# Mutations in a minibinder against a gastropod globin

The target is a globin from a gastropod, a member of the helical, typically heme-binding family that includes myoglobin.

Target sequence: MGLIMSTVNYIFGGGGGGPEMDVPDKVTGLSKREQLAITSSWDLIKVNAKENGVELFIRLFKAYPKSQDFFEHFKGKDPESLRKKTMLRVHGTTVMHALNSMVESIDDPECLIGLLERNALSHYPRGIRIQHYQELWIVFINLLKDALGSKCTPETVAAWEKALKVINSVIETELTKQSNIKD

Starting binder, 66 residues: QFVSSLIQVLLKDDDPEIRKFGRLLREARRAFRKARGLSDSVPDSAEDLIFLYFFFDEFYENVFND

In silico complex, binder last:
Amino acid sequence: MGLIMSTVNYIFGGGGGGPEMDVPDKVTGLSKREQLAITSSWDLIKVNAKENGVELFIRLFKAYPKSQDFFEHFKGKDPESLRKKTMLRVHGTTVMHALNSMVESIDDPECLIGLLERNALSHYPRGIRIQHYQELWIVFINLLKDALGSKCTPETVAAWEKALKVINSVIETELTKQSNIKD
Amino acid sequence: QFVSSLIQVLLKDDDPEIRKFGRLLREARRAFRKARGLSDSVPDSAEDLIFLYFFFDEFYENVFND
């Protein structure tokens, strides 16, 4: 397998690489090709991280108005009115920084799991539950499609959806653990 | 790691109000961790992230008007 696969990859390794690019990671299930789709599309998004972070929250609040209630100083206000507020830009920068940490750890499952567990544990006291992460991911995928246009291939979307499913499973496990401690 | 690297992103922002927030967050985080006996080598925990969100809520009202 090793020598023969290495030879095939060398010969046919143009933009697509060889079969080793499609081997799922033992822990995340993401292949190297899927990881590359995630990191390359993320590289394009993070060029405008502050703007995209603000847009993510504006879209979230419009699509899921109850999510705005988690932010005391934004609660009850028209989402478009928040677009220029310094604290929304800070929150946008913060969420994009969190996403960047996840992407940078996509090939390091232990690191990824640890940061997801800390994220979930820190959000549980705020009343954030798995459905709120799911809502954020729906909004994020739509933003990704809009921001990248034709560069957002179906394969890129599928890779992100697969990664977010894994991320959510780790988050849900931690949130469930927290709910069992409460009583 | 998460909070310290976030502070570095904020300190480099082109908006001076965001850079000011970054400097104030840096000072507040240092005080928070010192009060808990946490050396610089101790990684961020969920408590550091809970502190971050508390700081967002309290500081915003006192520094950035709605």

The site is mostly helical. It centres on the target's stretch from Thr86 to Ser101, which presents nonpolar Met87 and Val90 among threonines, histidines and Arg89. Target Lys50, the loop bearing His73 and the helix from Arg118 to Arg126 complete the surface.

All structures here are computed, and each outcome reflects a prediction about the interface, not a measured affinity. Each step mutates the current lead, meaning the best design so far, and is compared with it.

1. Predicted binding after F54D is stronger. Phe54, in the binder's third helix, has no lasting contact with the target, whereas Asp54 forms a salt bridge with target Arg126. Binder Asp57 also pairs with that arginine and binder Asp14 with target Arg89, although binder Tyr53 loses its hydrogen bond to target His123. An acid plausibly suits this basic edge better than an unengaged ring. The variant becomes the current lead.

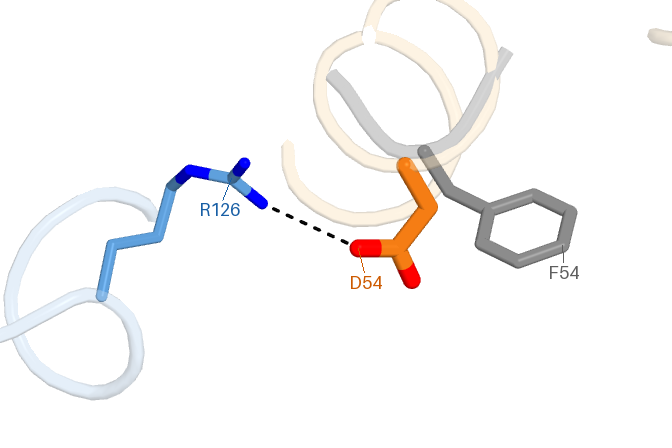
F54D beside target Arg126, with the old side chain in gray, the new one in orange and target residues in blue. Throughout, dashed lines are the polar contacts of just the one model drawn; the text goes by what most predictions agree on, which may be fewer bonds.

2. For the F56A variant, we would expect weaker binding than the current lead's. Phe56, in the binder's third helix, lies against target Met87, Val90, His91 and Thr94, while alanine only grazes Met87. A methyl group probably leaves too much of this central patch uncovered. Phe56 stays.

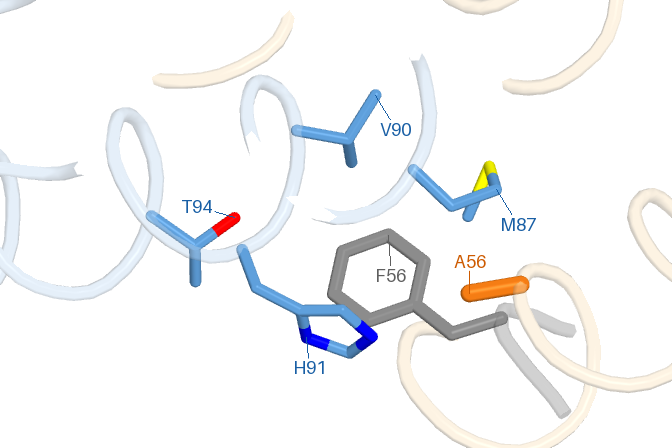
F56A with target Met87, Val90, His91 and Thr94.

3. The modelled affinity of F56K/D66N appears lower than the current lead's. Binder Lys56 still reaches target Met87, Val90 and His91, and hydrogen-bonds to the histidine, but gives up Thr94. At the binder's C-terminus, neither Asp66 nor Asn66 holds a steady contact. A positive charge may sit poorly on this partly nonpolar patch, but the two mutations are not tested apart. Neither is kept.

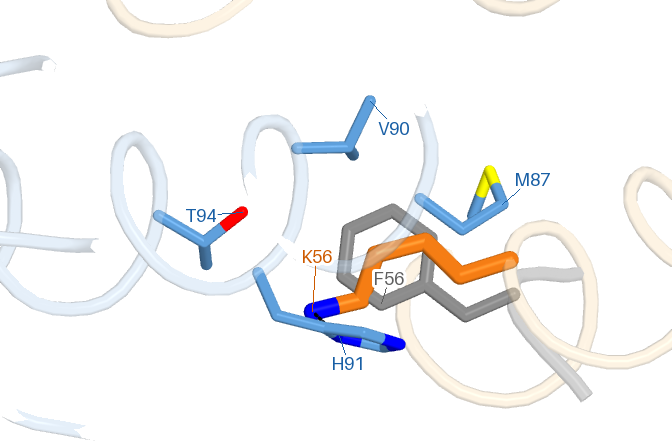
F56K with target Met87, Val90, His91 and Thr94.

4. Modelling I50M suggests essentially unchanged binding. Ile50, in the binder's third helix, rests on target Ser122, and the longer methionine extends to Pro125 as well. Elsewhere, binder Ala46 gains contact with Ser122, while binder Asp13 and Asp14 lose their salt bridges to target Arg89. Gains and losses may cancel, and the current lead stands.

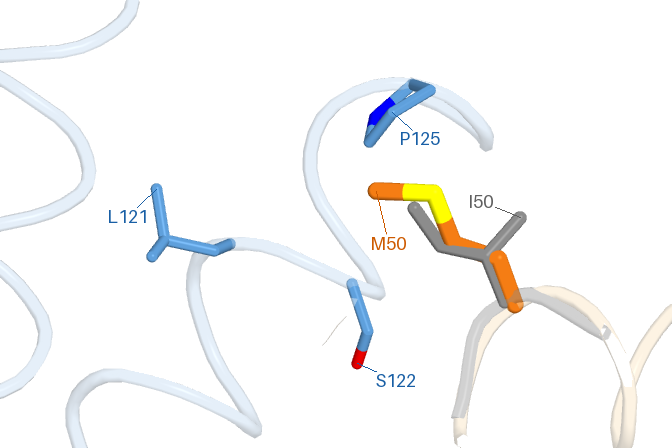
I50M near target Leu121, Ser122 and Pro125.

5. In the F64Y variant, predicted recognition of the target is about the same. Phe64, in the binder's fourth helix, has no persistent partner in the current lead, whereas tyrosine settles against target Thr86. The added contact brings no evident benefit, and Phe64 is retained.

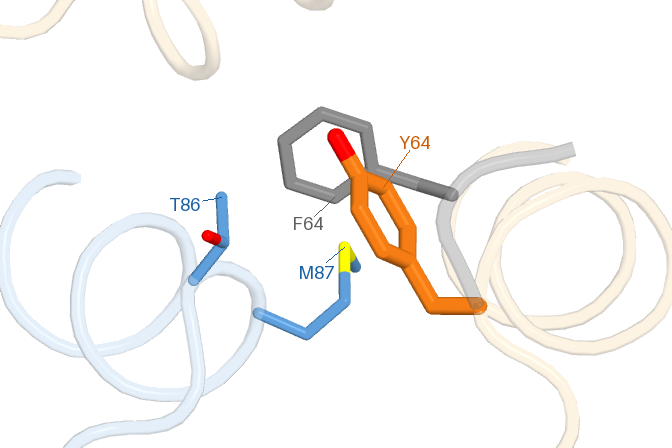
F64Y near target Thr86 and Met87.

6. Introducing D13S is predicted to lower binding sharply. Asp13, in the loop after the binder's first helix, lies against target Lys50 and forms salt bridges with both Lys50 and Arg89. With serine there, the binder cannot be placed reliably on the target, so its new contacts are unknown. A neutral hydroxyl is probably no substitute for a carboxylate between these positive side chains. Asp13 stays.

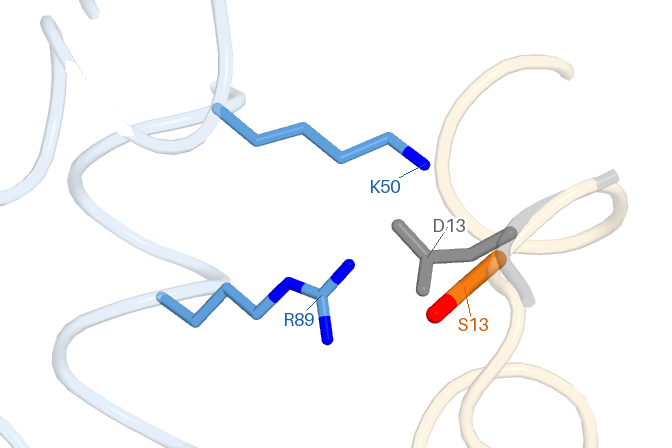
D13S, overlaid on the earlier design's pose, with target Lys50 and Arg89.

7. Computed binding after I18Y is much weaker. Ile18, in the binder's second helix, leans on target Arg89. Tyrosine also reaches target Lys50 and Val90 and hydrogen-bonds to the Arg89 backbone. However, binder Asp13 and Asp14 lose their salt bridges to that arginine, and binder Leu10 leaves target Thr93. The bulky ring seems to make its contacts at its neighbours' expense, and it is not kept.

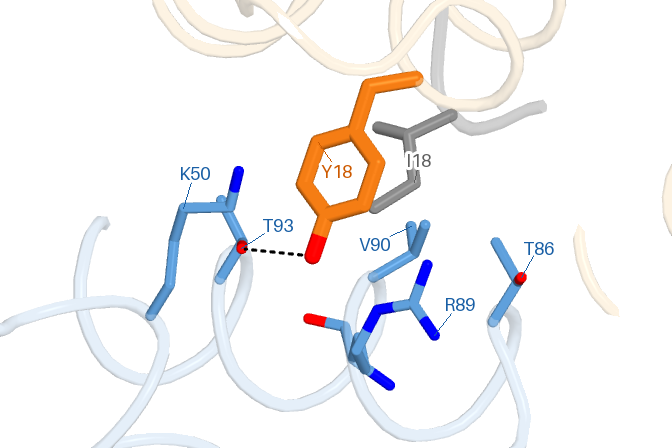
I18Y among target Lys50, Thr86, Arg89, Val90 and Thr93.

8. For L6Y, we would expect binding to fall below the current lead's. Leu6, in the binder's first helix, sits against target Thr93, Thr94 and His97. Tyrosine preserves these contacts and adds hydrogen bonds to Thr94 and the backbone of target Val90. Yet binder Phe2 parts from Thr94, and binder Asp14 from target Arg89. Accommodating the larger ring may cost more than the hydrogen bonds return, so Leu6 remains.

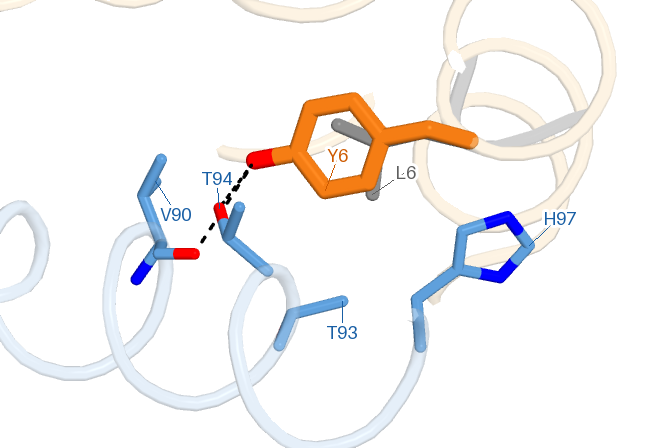
L6Y with target Val90, Thr93, Thr94 and His97.

9. The predicted affinity of Y53H seems level with the current lead's. Tyr53, in the binder's third helix, lies along target Ser122, His123 and Arg126. Histidine meets the same residues and adds a hydrogen bond to Ser122. The smaller polar ring apparently does an equivalent job, and the current lead is unchanged.

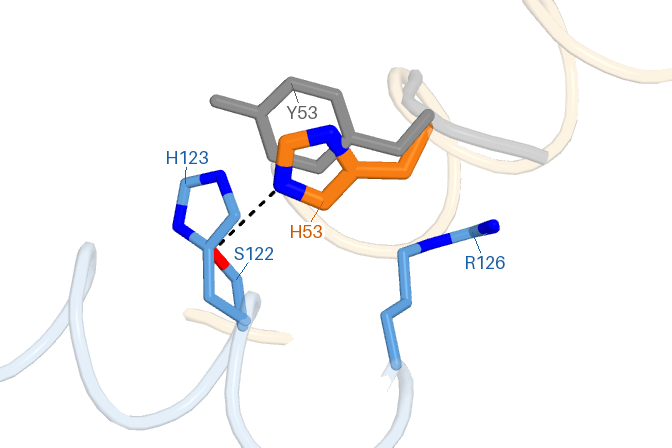
Y53H with target Ser122, His123 and Arg126.

10. Modelling F21E suggests far poorer binding. Phe21, in the binder's second helix, covers target Met87 and Val90, while the glutamate variant yields no trustworthy arrangement of the complex. A carboxylate would have to shed water to lie on these nonpolar side chains, with little in return, which is a likely cause. Phe21 stays.

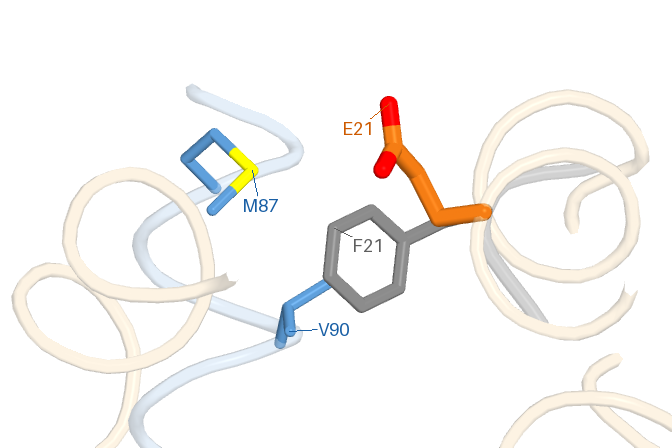
F21E, overlaid on the earlier design's pose, with target Met87 and Val90.

11. In the V9M variant, computed recognition of the target is intact. Val9, in the binder's first helix, only brushes target Thr93 and His97. Methionine makes fuller contact with His97, but the hydrogen bonds to that histidine from binder Ser5 and the Leu6 backbone disappear. The exchange looks roughly even and is not carried forward.

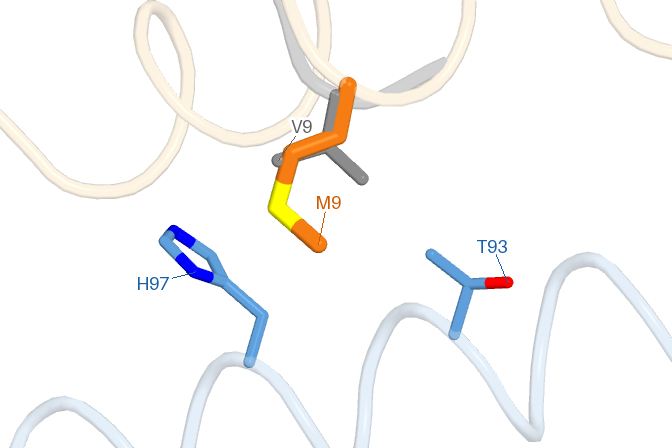
V9M near target Thr93 and His97.

12. Introducing F56Q is expected to leave binding much as it is. Binder Gln56 gives up the ring's contact with target Met87, but stays against Val90 and His91 and hydrogen-bonds to His91 and Thr94. Read alongside alanine and lysine, this suggests that the position needs reach, and perhaps neutrality, more than an aromatic ring. The current lead keeps Phe56.

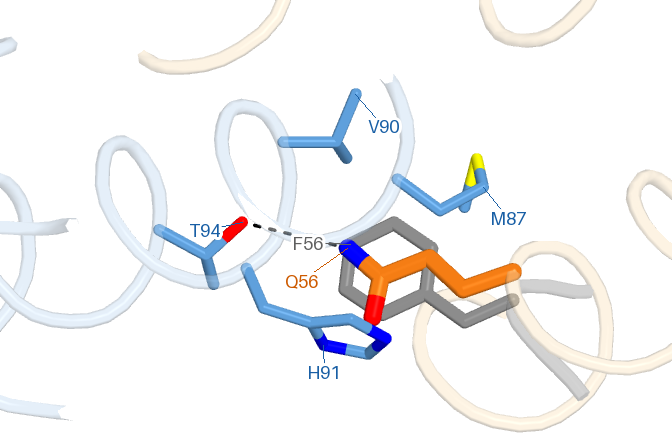
F56Q with target Met87, Val90, His91 and Thr94.

13. Predicted binding after D66E is about the same. The binder's last residue has no stable partner on the target as either aspartate or glutamate. Lengthening an unengaged side chain while preserving its charge presumably alters little, and Asp66 is retained.

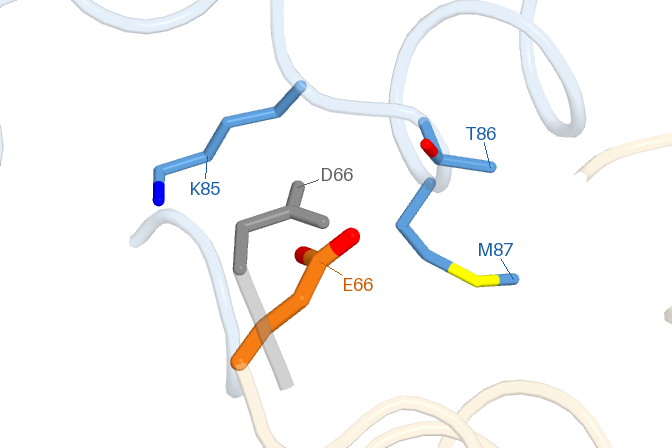
D66E with target Lys85, Thr86 and Met87.

14. For F21I, we would expect binding on par with the current lead's. Binder Ile21 only skims target Thr86, Met87 and Val90, where phenylalanine sits firmly on the latter two. Set against the glutamate result, this implies that nonpolar character matters more here than the full area of the ring. Phe21 remains in place.

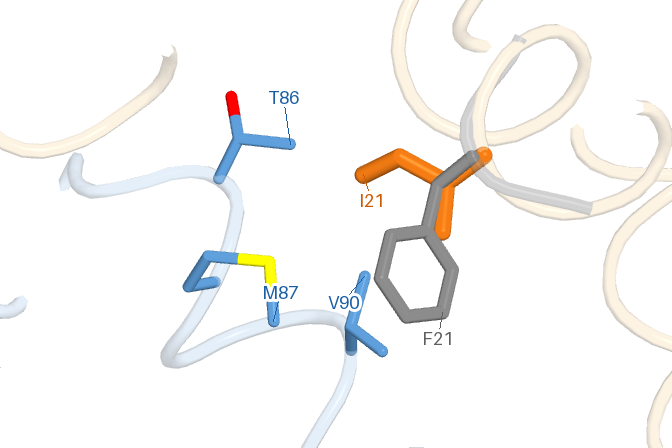
F21I with target Thr86, Met87 and Val90.

15. The modelled affinity of Y60E appears higher than the current lead's. Tyr60, in the loop after the binder's third helix, contacts target Met87. Glutamate instead lies against target His73 and hydrogen-bonds to it. A carboxylate is a good acceptor for a histidine NH, which may account for the gain. F54D/Y60E becomes the current lead.

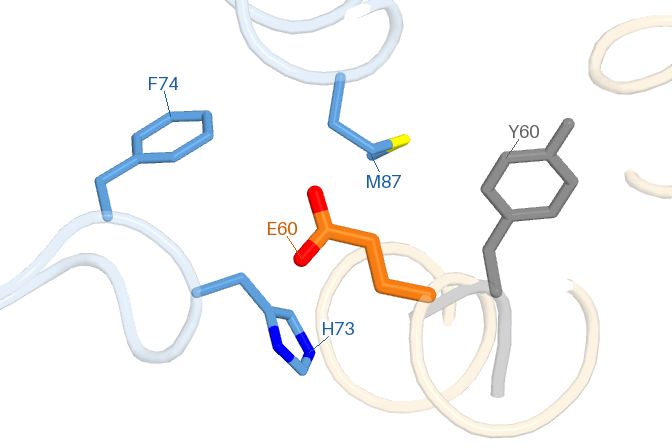
Y60E with target His73, Phe74 and Met87.

16. Modelling D44E/E60D suggests better binding. Binder position 44, in the loop before the third helix, makes only glancing contact with target Arg118 as either acid. The shorter Asp60 lets go of target His73, while neighbouring binder Glu61 gains a hydrogen bond to His73 and a salt bridge to target Lys85. Among the losses, binder Asp54 no longer pairs with target Arg126, and binder Ile18 loosens from target Arg89. Glu61's new bonds may outweigh these, but neither mutation can be credited alone. Both pass into the current lead.

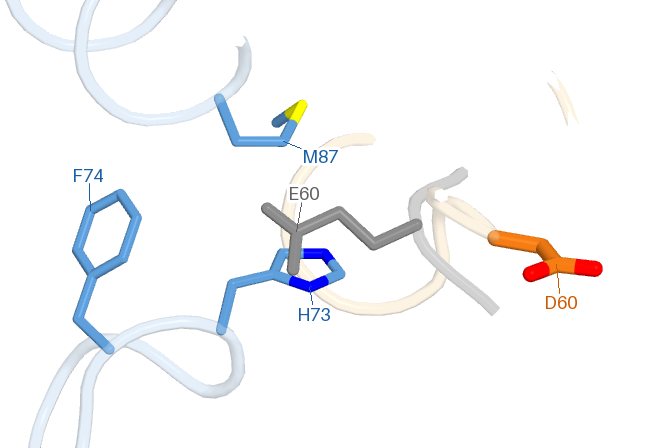
E60D with target His73, Phe74 and Met87.

17. In the I18E variant, predicted recognition of the target is far poorer. Binder Ile18 now makes only light contact with target Lys50, Thr86, Arg89 and Val90, yet the glutamate variant has no dependable bound position. Such light contacts do not explain so large a loss. Possibly another acid is poorly tolerated close to binder Asp13, Asp14 and Asp15, or isoleucine helps support their loop. Ile18 stays.

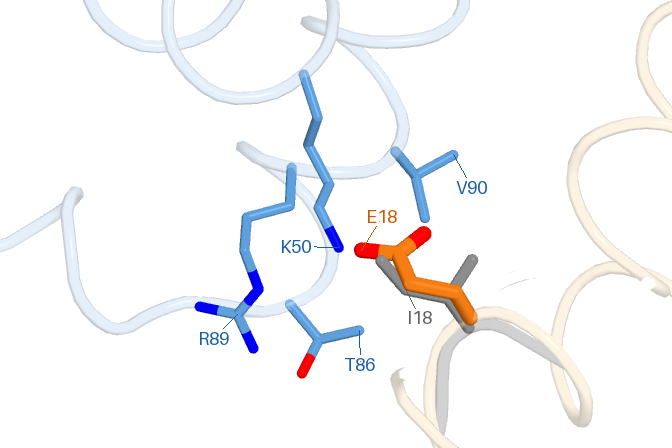
I18E, overlaid on the earlier design's pose, with target Lys50, Thr86, Arg89 and Val90.

18. Introducing F2N is predicted to leave binding intact. Phe2, in the binder's first helix, spans target Thr94, His97 and Ala98, whereas asparagine scarcely reaches His97. Binder Gln1 gains contact with Ala98 and a backbone hydrogen bond to target Ser101, which may compensate. The mutation is not adopted.

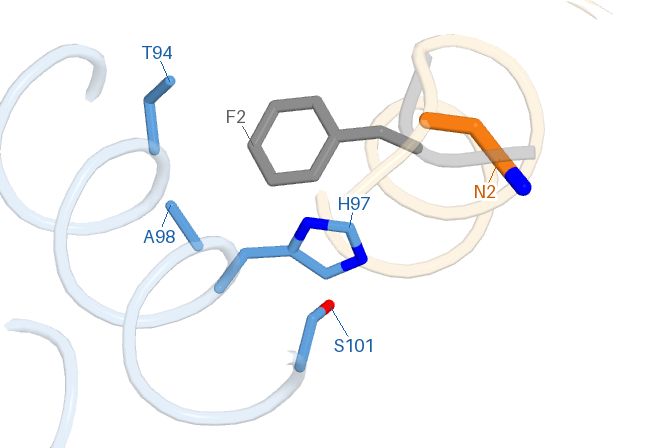
F2N with target Thr94, His97, Ala98 and Ser101.

The best design in the series is that of step 16, which differs from the start by D44E/F54D/Y60D. It is predicted to bind far better than the starting binder, and its interface is modelled with confidence.

Final sequence: QFVSSLIQVLLKDDDPEIRKFGRLLREARRAFRKARGLSDSVPESAEDLIFLYDFFDEFDENVFND

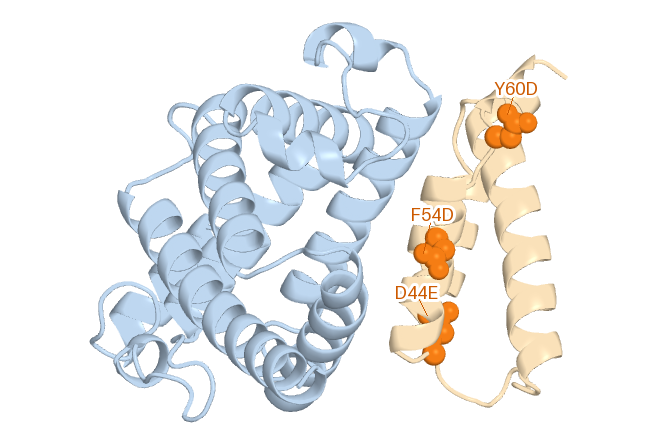
The final complex, with the target in pale blue, the binder in pale orange and the D44E/F54D/Y60D side chains as orange spheres.

At the centre of this site, the predictions favor uncharged side chains of suitable size. Binder Phe56 and Phe21 cover target Met87 and Val90, and binder Leu6 meets target Thr94 and His97. Glutamine serves at binder position 56 and isoleucine at 21. Alanine at 56, glutamate at 21 and tyrosine at 6 are disfavored, as is, less certainly, lysine at 56. Binder Ile18 is best left alone despite its slight contacts, since both tyrosine and glutamate fare much worse.

Around that centre, the predictions favor acids facing the target's basic and polar groups. Binder Asp13 should keep its charge, in a loop of aspartates that engages target Lys50 and Arg89. Acids are also preferred to the aromatic residues at binder positions 54 and 60, near target Arg126 and His73, although neither holds a steady contact in the final model, where binder Glu61 engages target His73 and Lys85. Binder positions 2, 9, 50, 53, 64 and 66 tolerate the single substitutions tried. Extra contacts alone are a poor guide, and larger rings that gain them while disturbing their neighbours are best avoided.